The binder covers a largely hydrophobic face of a beta sheet, together with the exposed strand along its edge, on a bacterial iron-only hydrogenase system regulator. It is a 66-residue minibinder that lays a short strand beside that edge and sets two helices against the neighbouring surface. All structures and binding effects described here are computed, and none has been measured in a laboratory.

Target sequence: METRVALIGILIDDPDAVEKVNQILHQSSRWIVGRMGIPYHARNINIISVVVDAPQDEISRMSGLIGKLSGVTAKIAYAKLPNHEA

Starting binder: GEEVESEFAYVTFTDKDYLPAARKANAKVRKFLKERAEKGEDDPEKIFDDVLKMQKNFVEKLFKNQ

Co-folded model of the target and the binder:
């Protein structure tokens, strides 16, 4: 199974959604290399950046589940790497 | 490995060797956000796109040096 490295950016502008996002991330923890939580208090938003190394369909599934939540926007940025298996 | 300031401000990586670089990258984003707030140039959609770009560049450097 071929995997890809990607950053899933998560913008949360409804604080009630933070717990729900974290539950989805917990369920997908096997694919997660790292997470970075970044509050932006001036606009009452939270940004979570999640680094994953996963099959394409798992990346799409995870981002889709997150992005369906009210008050949450998810975007995927794929890392352009020569070969991470080296 | 992890560095946690609060439930909303954290850096967590499975390999602790990534933490120094991740901490620096996170600090750069937080500084960027502070500067945008001070200037009043903080449209959430624009902020999100810029942060995503900054963090993508960090990830590429992190894995490129493996």
């Amino acid at each position: 199974m071929e995997t890809r490295v990607a950053l899933i950016g998560i913008l949360i502008d409804d604080p009630d959604a933070v717990e729900k996002v974290n539950q989805i991330l917990h369920q997908s923890s096997r694919w997660i290399v790292g997470r970075m939580g970044i509050p932006y208090h001036a606009r009452n938003i939270n940004i979570i950046s999640v680094v994953v190394d996963a099959p394409q369909d798992e990346i799409s599934r995870m981002s889709g589940l997150i992005g369906k939540l009210s008050g949450v926007t998810a975007k995927i940025a794929y890392a352009k790497l020569p070969n991470h298996e080296a | 490995g992890e560095e946690v300031e609060s439930e909303f401000a954290y850096v967590t990586f499975t390999d602790k060797d990534y933490l120094p670089a991740a901490r620096k990258a996170n600090a750069k984003v937080r500084k960027f956000l502070k500067e945008r707030a001070e200037k009043g140039e903080d449209d959430p959609e624009k902020i999100f796109d810029d942060v995503l770009k900054m963090q993508k560049n960090f990830v590429e450097k992190l894995f490129k040096n493996q």

At the start, binder Tyr10, Thr12 and Thr14 form backbone hydrogen bonds with target Gly37, Arg35 and Val33, respectively. The binder's first helix passes over target Ile38 and Tyr40, while its second crosses the sheet, with Phe48 near one end and Phe63 near the other. Every mutation is in the binder, and each mutant is built from and compared with the best design so far.

## Mutant 1

Phe13Ala + Phe48Trp + Asp49Thr ranks worse than the starting design. In the binder's strand, Phe13 lies against target Val33, Gly34, Met36 and Val51, and alanine holds none of them. In the second helix, Trp48 extends its reach to target Ile47 and Ala74, but Thr49 gives up the salt bridge to target Lys75. The losses plausibly outweigh anything the larger ring adds.

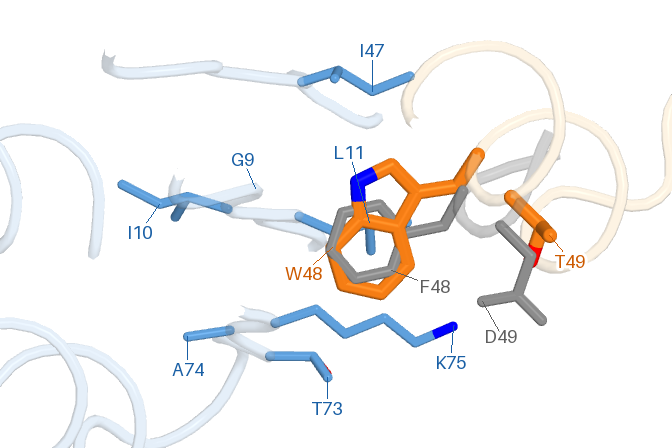
Phe48Trp + Asp49Thr near target Leu11, Ile47 and Lys75, with old side chains in gray, new ones in orange and target residues in blue. Throughout, dashed lines are the polar contacts of just the one model drawn; the description keeps to bonds found in a majority of the models.

## Mutant 2

Arg30Tyr + Leu52Val + Glu60Tyr comes out behind in the prediction. Shortening Leu52 in the binder's second helix preserves contact with target Leu7 but loses Lys75 and Ala77. Binder Tyr60 stays against target Ala79 without the glutamate's hydrogen bond to the target's Lys80 backbone. Position 30 only grazes the target either way, so the second helix is the likelier source of the cost.

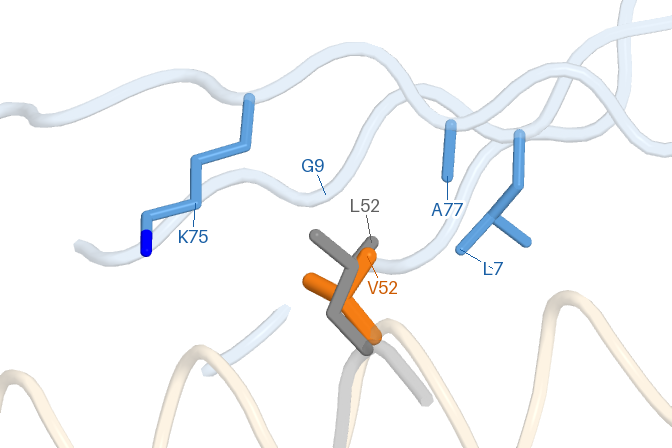
Leu52Val beside target Leu7, Gly9, Lys75 and Ala77.

## Mutant 3

Phe13Tyr + Ala22Leu is predicted to impair binding severely. Leu22, in the binder's first helix, gains contact with target Met36, but Tyr13 loses the phenylalanine's hydrophobic contacts and merely brushes target Val33. Burying a hydroxyl without a hydrogen-bond partner is costly, which may explain why so similar a ring fits this patch poorly.

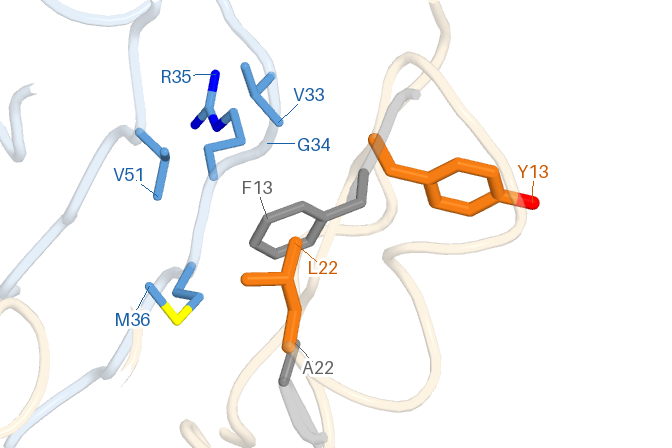
Phe13Tyr + Ala22Leu near target Val33, Gly34, Met36 and Val51.

## Mutant 4

Asp43Asn + Glu60Asp leaves the ranking about the same, and the starting design stays in place. The binder's loop residue Asp43 has only a marginal contact with target Arg43 to lose. At position 60, the shorter aspartate keeps both the negative charge and the hydrogen bond to the backbone of target Lys80, which may be enough despite its leaving target Ala79.

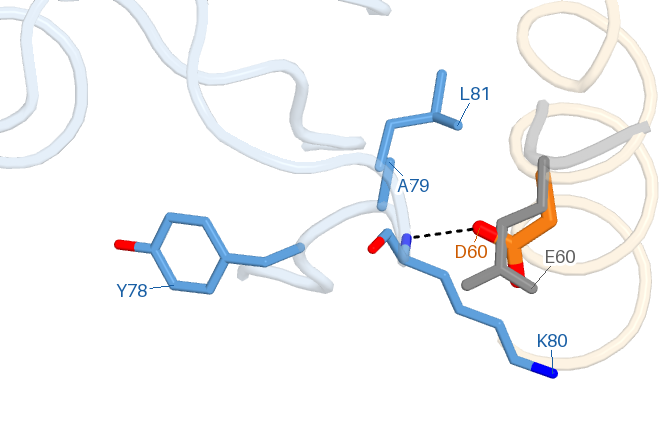
Glu60Asp alongside target Tyr78, Ala79, Lys80 and Leu81.

## Mutant 5

Asn26His + Arg36Gln ranks better and becomes the best design so far. Both mutations lie in the binder's first helix. Where Asn26 rests on target Ile38, histidine lies against target Met36 and hydrogen-bonds to the backbone of target Gly37. A flat ring with polar nitrogens seems well suited to this mixed surface. Position 36 hardly engages target Tyr40 before or after, making histidine the more plausible contributor, though the two are not tested separately.

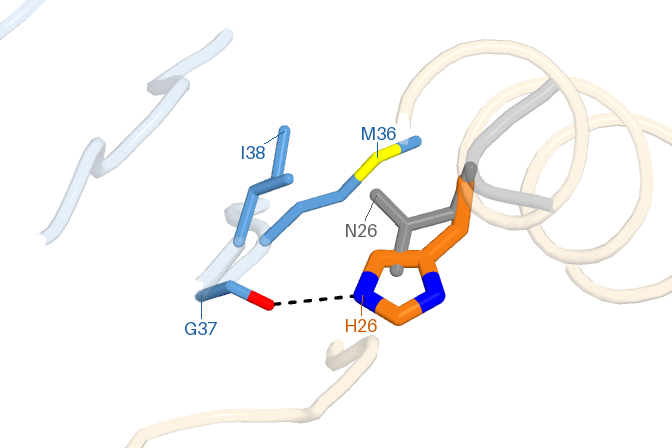
Asn26His next to target Met36, Gly37 and Ile38.

## Mutant 6

For Phe13Val + Glu60Leu, the predicted effect is strongly negative. Valine is hydrophobic and comfortable in strands, but appears too short to replace the binder's phenylalanine, only skimming target Val33. Binder Leu60 also loses the hydrogen bond to target Lys80 and the close fit along target Ala79 to Leu81. Either loss could contribute.

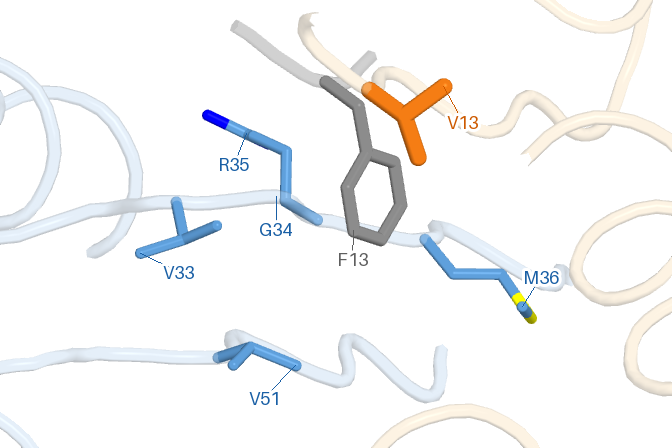
Phe13Val with target Val33, Gly34, Met36 and Val51.

## Mutant 7

Tyr10Asp + Thr12Ser + Leu33Tyr ranks far worse. Both mutated strand positions keep their backbone hydrogen bonds. What disappears is binder Tyr10's contact along target Arg35, Met36 and Gly37, including a hydrogen bond to the arginine, and aspartate forms no salt bridge in exchange. Binder Tyr33 adds contact with target Ile38. The result suggests that the strand needs side-chain packing as well as backbone pairing.

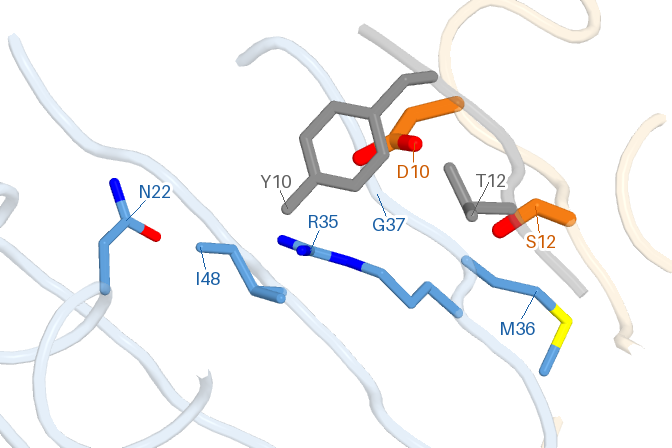
Tyr10Asp + Thr12Ser near target Asn22, Arg35, Met36 and Gly37.

## Mutant 8

Phe48Met + Gln55Ser is predicted to impair binding. In the binder's second helix, methionine still reaches target Gly9, Leu11 and Lys75, but trades Ile10 and Thr73 for Ile47. Binder Ser55 keeps the hydrogen bond to target Ser49 while losing contact with target Leu7. A flexible chain in place of a broad ring, and a short side chain in place of a long one, probably cover the sheet less well.

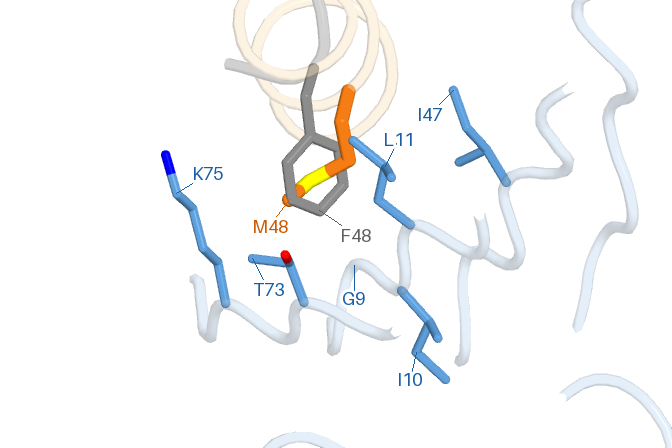
Phe48Met among target Gly9, Leu11, Ile47, Thr73 and Lys75.

## Mutant 9

Leu33Val + Lys56Tyr + Phe63Trp falls far behind in the prediction. Binder Phe63 nestles among target Val5, Val33 and Leu81, whereas tryptophan retains only Val5, perhaps because it is too bulky to sit the same way. The other mutations look milder: binder Val33 still meets target Tyr40, and binder Tyr56 stays on target Ala77 while adding a hydrogen bond to the backbone of target Tyr78.

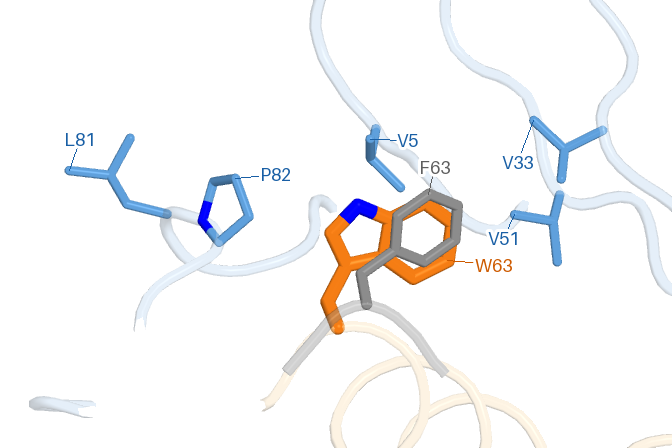
Phe63Trp near target Val5, Val33, Val51 and Leu81.

## Mutant 10

Ala25Tyr + Glu41Ser ranks much worse. Tyrosine adds bulk to the binder's first helix without finding a lasting target contact, and loop position 41 loses its backbone hydrogen bond to target Arg43. These modest changes do not readily explain so large a drop.

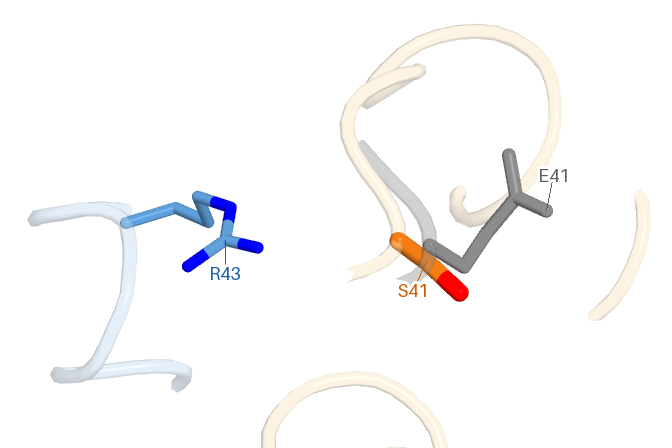
Glu41Ser beside target Arg43.

## Mutant 11

Ala9Arg + Thr12Asn + Pro44Lys is predicted to improve binding, and all three mutations join the best design so far. At the start of the binder's second helix, Pro44 only brushes target Leu11 and Ile45, while the long, positive lysine forms a salt bridge with target Asp13. Binder Arg9 keeps the contact with target Pro39, and binder Asn12 keeps the backbone pairing with target Arg35. The new charge pair is an appealing explanation, although no mutant isolates it.

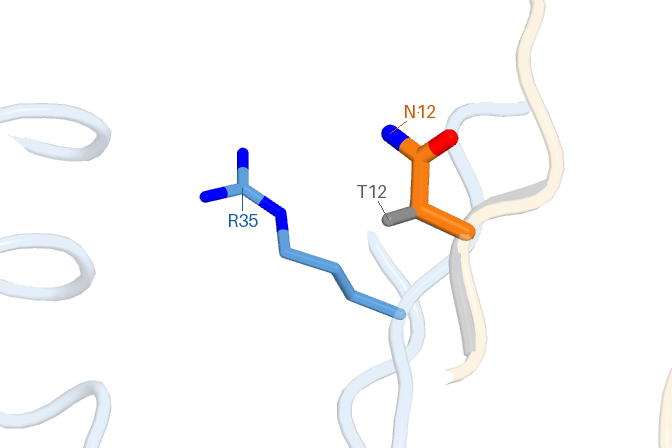
Thr12Asn alongside target Arg35.

## Mutant 12

Thr14Lys + Leu52Val has a negative predicted effect. Binder position 14 loses its backbone hydrogen bond to target Val33, and the strand appears to slip out of register, with binder Glu7 and Arg9 now pairing with target Gly37 and Arg35. Threonine's branched side chain favors an extended backbone and may help hold the strand's end in place. Binder Val52 also falls short of target Gly9, keeping only Lys75.

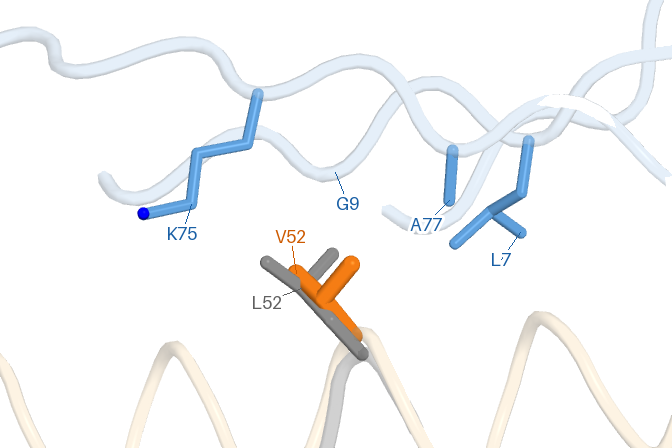
Leu52Val near target Leu7, Gly9, Lys75 and Ala77.

## Mutant 13

With Thr14Lys + Tyr18Val + Phe63Ile, the design ranks far worse. Binder positions 14 and 18 both let go of target Val33. Isoleucine at position 63 only skims target Val5 and Ala79, where phenylalanine fits among target Val5, Val33, Val51 and Leu81. The whole binder shifts, plausibly because all three mutations loosen its hold on the same corner of the sheet.

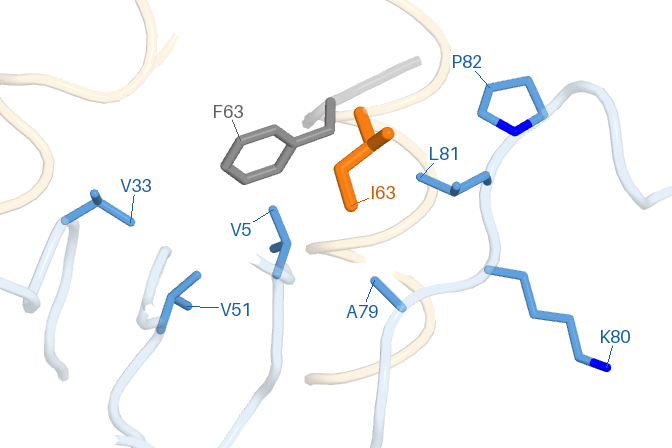
Phe63Ile with target Val5, Val33, Val51, Ala79 and Leu81.

## Mutant 14

Phe48Tyr + Phe63Tyr comes out far behind in the prediction. Each ring gains just a hydroxyl. Binder Tyr48 forms hydrogen bonds to the backbone of target Gly9, Thr73 and Lys75 but loses contact with target Ile10, while binder Tyr63 withdraws from target Val33 and Val51. New hydrogen bonds do not guarantee a gain, and here they may fail to repay the cost of taking polar groups out of water.

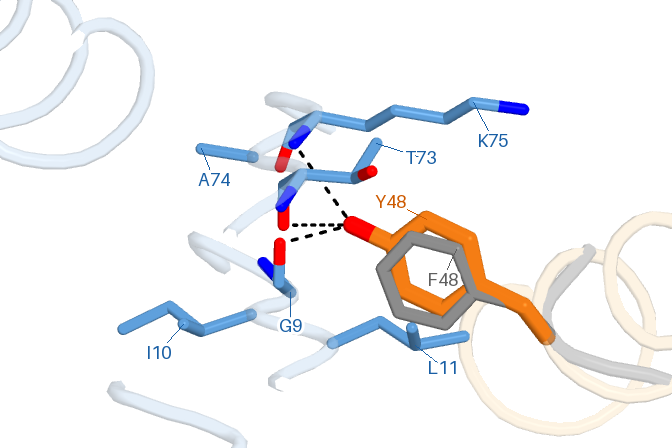
Phe48Tyr among target Gly9, Ile10, Leu11, Thr73 and Lys75.

## Mutant 15

Phe8Gly + Phe63Ile ranks worse. In the loop before the binder's strand, glycine keeps the backbone hydrogen bond to target Ile38 but has no side chain to rest on target Val18. Binder Ile63 holds target Val5 and loses Val33, Val51 and Leu81. Both mutations remove hydrophobic contact, so they may share the cost.

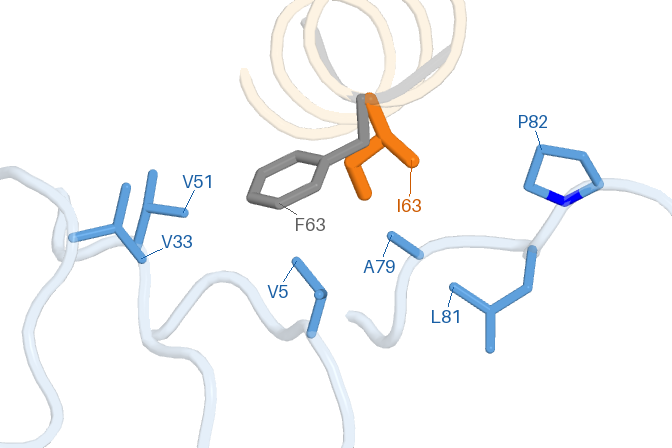
Phe63Ile beside target Val5, Val33, Val51 and Leu81.

## Mutant 16

The predicted effect of Glu41Gln + Gln55Glu + Phe63Lys is large and negative. Binder Gln41 and Glu55 preserve the hydrogen bonds to target Arg43 and Ser49, respectively. Binder Lys63 abandons the hydrophobic cluster for glancing contact with target Lys80, Leu81 and Pro82. A charge is probably unwelcome in that cluster, and the new carboxylate near target Leu7 may add a penalty of its own.

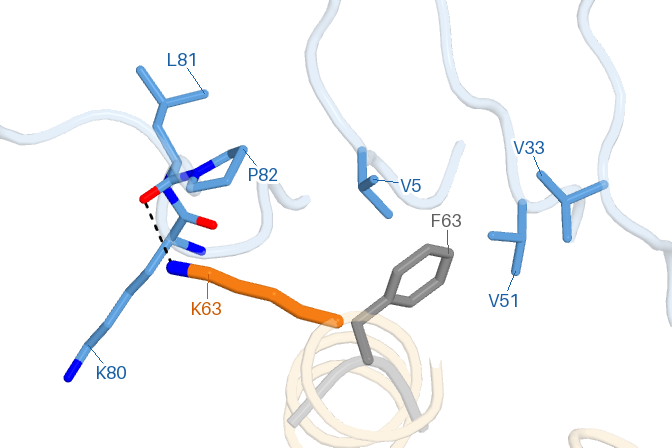
Phe63Lys near target Val5, Val33, Val51, Lys80 and Leu81.

## Mutant 17

Thr14Lys + Glu60Asp is predicted to impair binding greatly. Binder Lys14 again loses the backbone pairing with target Val33, and the binder shifts, pulling its Phe8 away from target Val18 and Ile38. Binder Asp60 retains the hydrogen bond to target Lys80. Since Glu60Asp is tolerated in mutant 4, Thr14Lys is the likelier cause, though the surrounding sequence differs.

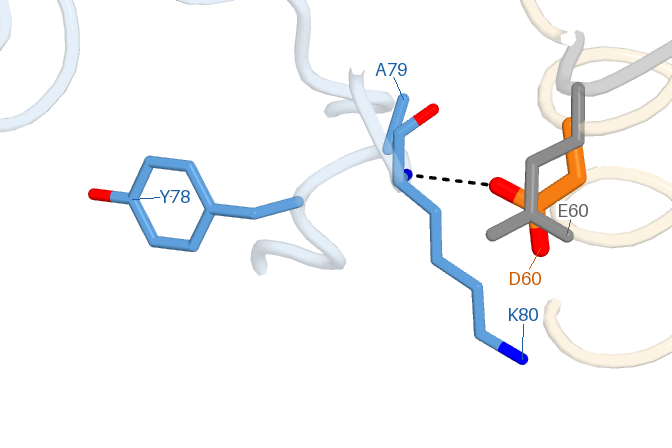
Glu60Asp next to target Tyr78, Ala79 and Lys80.

## The resulting design

The best design overall is mutant 11, which carries Ala9Arg + Thr12Asn + Asn26His + Arg36Gln + Pro44Lys. It ranks far better than the starting design, and its interface is predicted with confidence.

Final binder: GEEVESEFRYVNFTDKDYLPAARKAHAKVRKFLKEQAEKGEDDKEKIFDDVLKMQKNFVEKLFKNQ

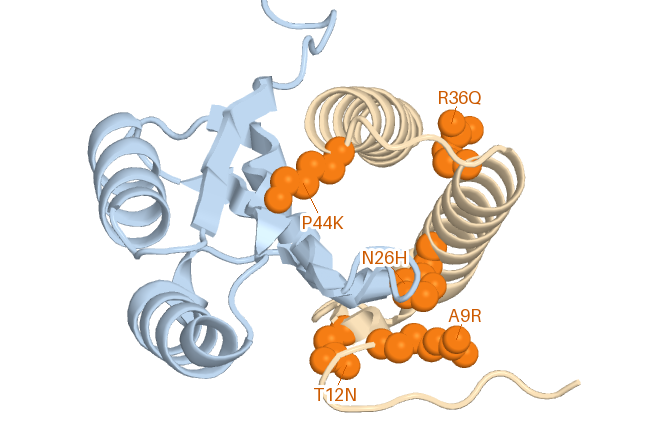
The final complex, with the target in pale blue, the binder in pale orange and side chains that differ from the start as orange spheres.

## What this target wants

The predictions favor a binder that pairs with the target's edge strand and covers the sheet with phenylalanines. Binder Phe13 sits by target Val33, Met36 and Val51, binder Phe48 over target Gly9 and Leu11, and binder Phe63 among target Val5, Val33, Val51 and Leu81. Every mutant replacing one of these rings ranks lower, although each includes other changes. The predictions also favor keeping the binder's aromatic Tyr10 along the edge, Thr14 at the strand's end and the reach of Leu52 over the sheet.

Around this core, the favored design matches polar groups to specific partners: binder His26 to the backbone of target Gly37, binder Lys44 to target Asp13, binder Asp49 to target Lys75, and an acidic side chain at binder position 60 to the backbone of target Lys80. The predictions argue against shrinking or enlarging the core rings, adding hydroxyls or charges where they sit, and placing lysine at binder position 14, where it consistently accompanies a loss of backbone pairing.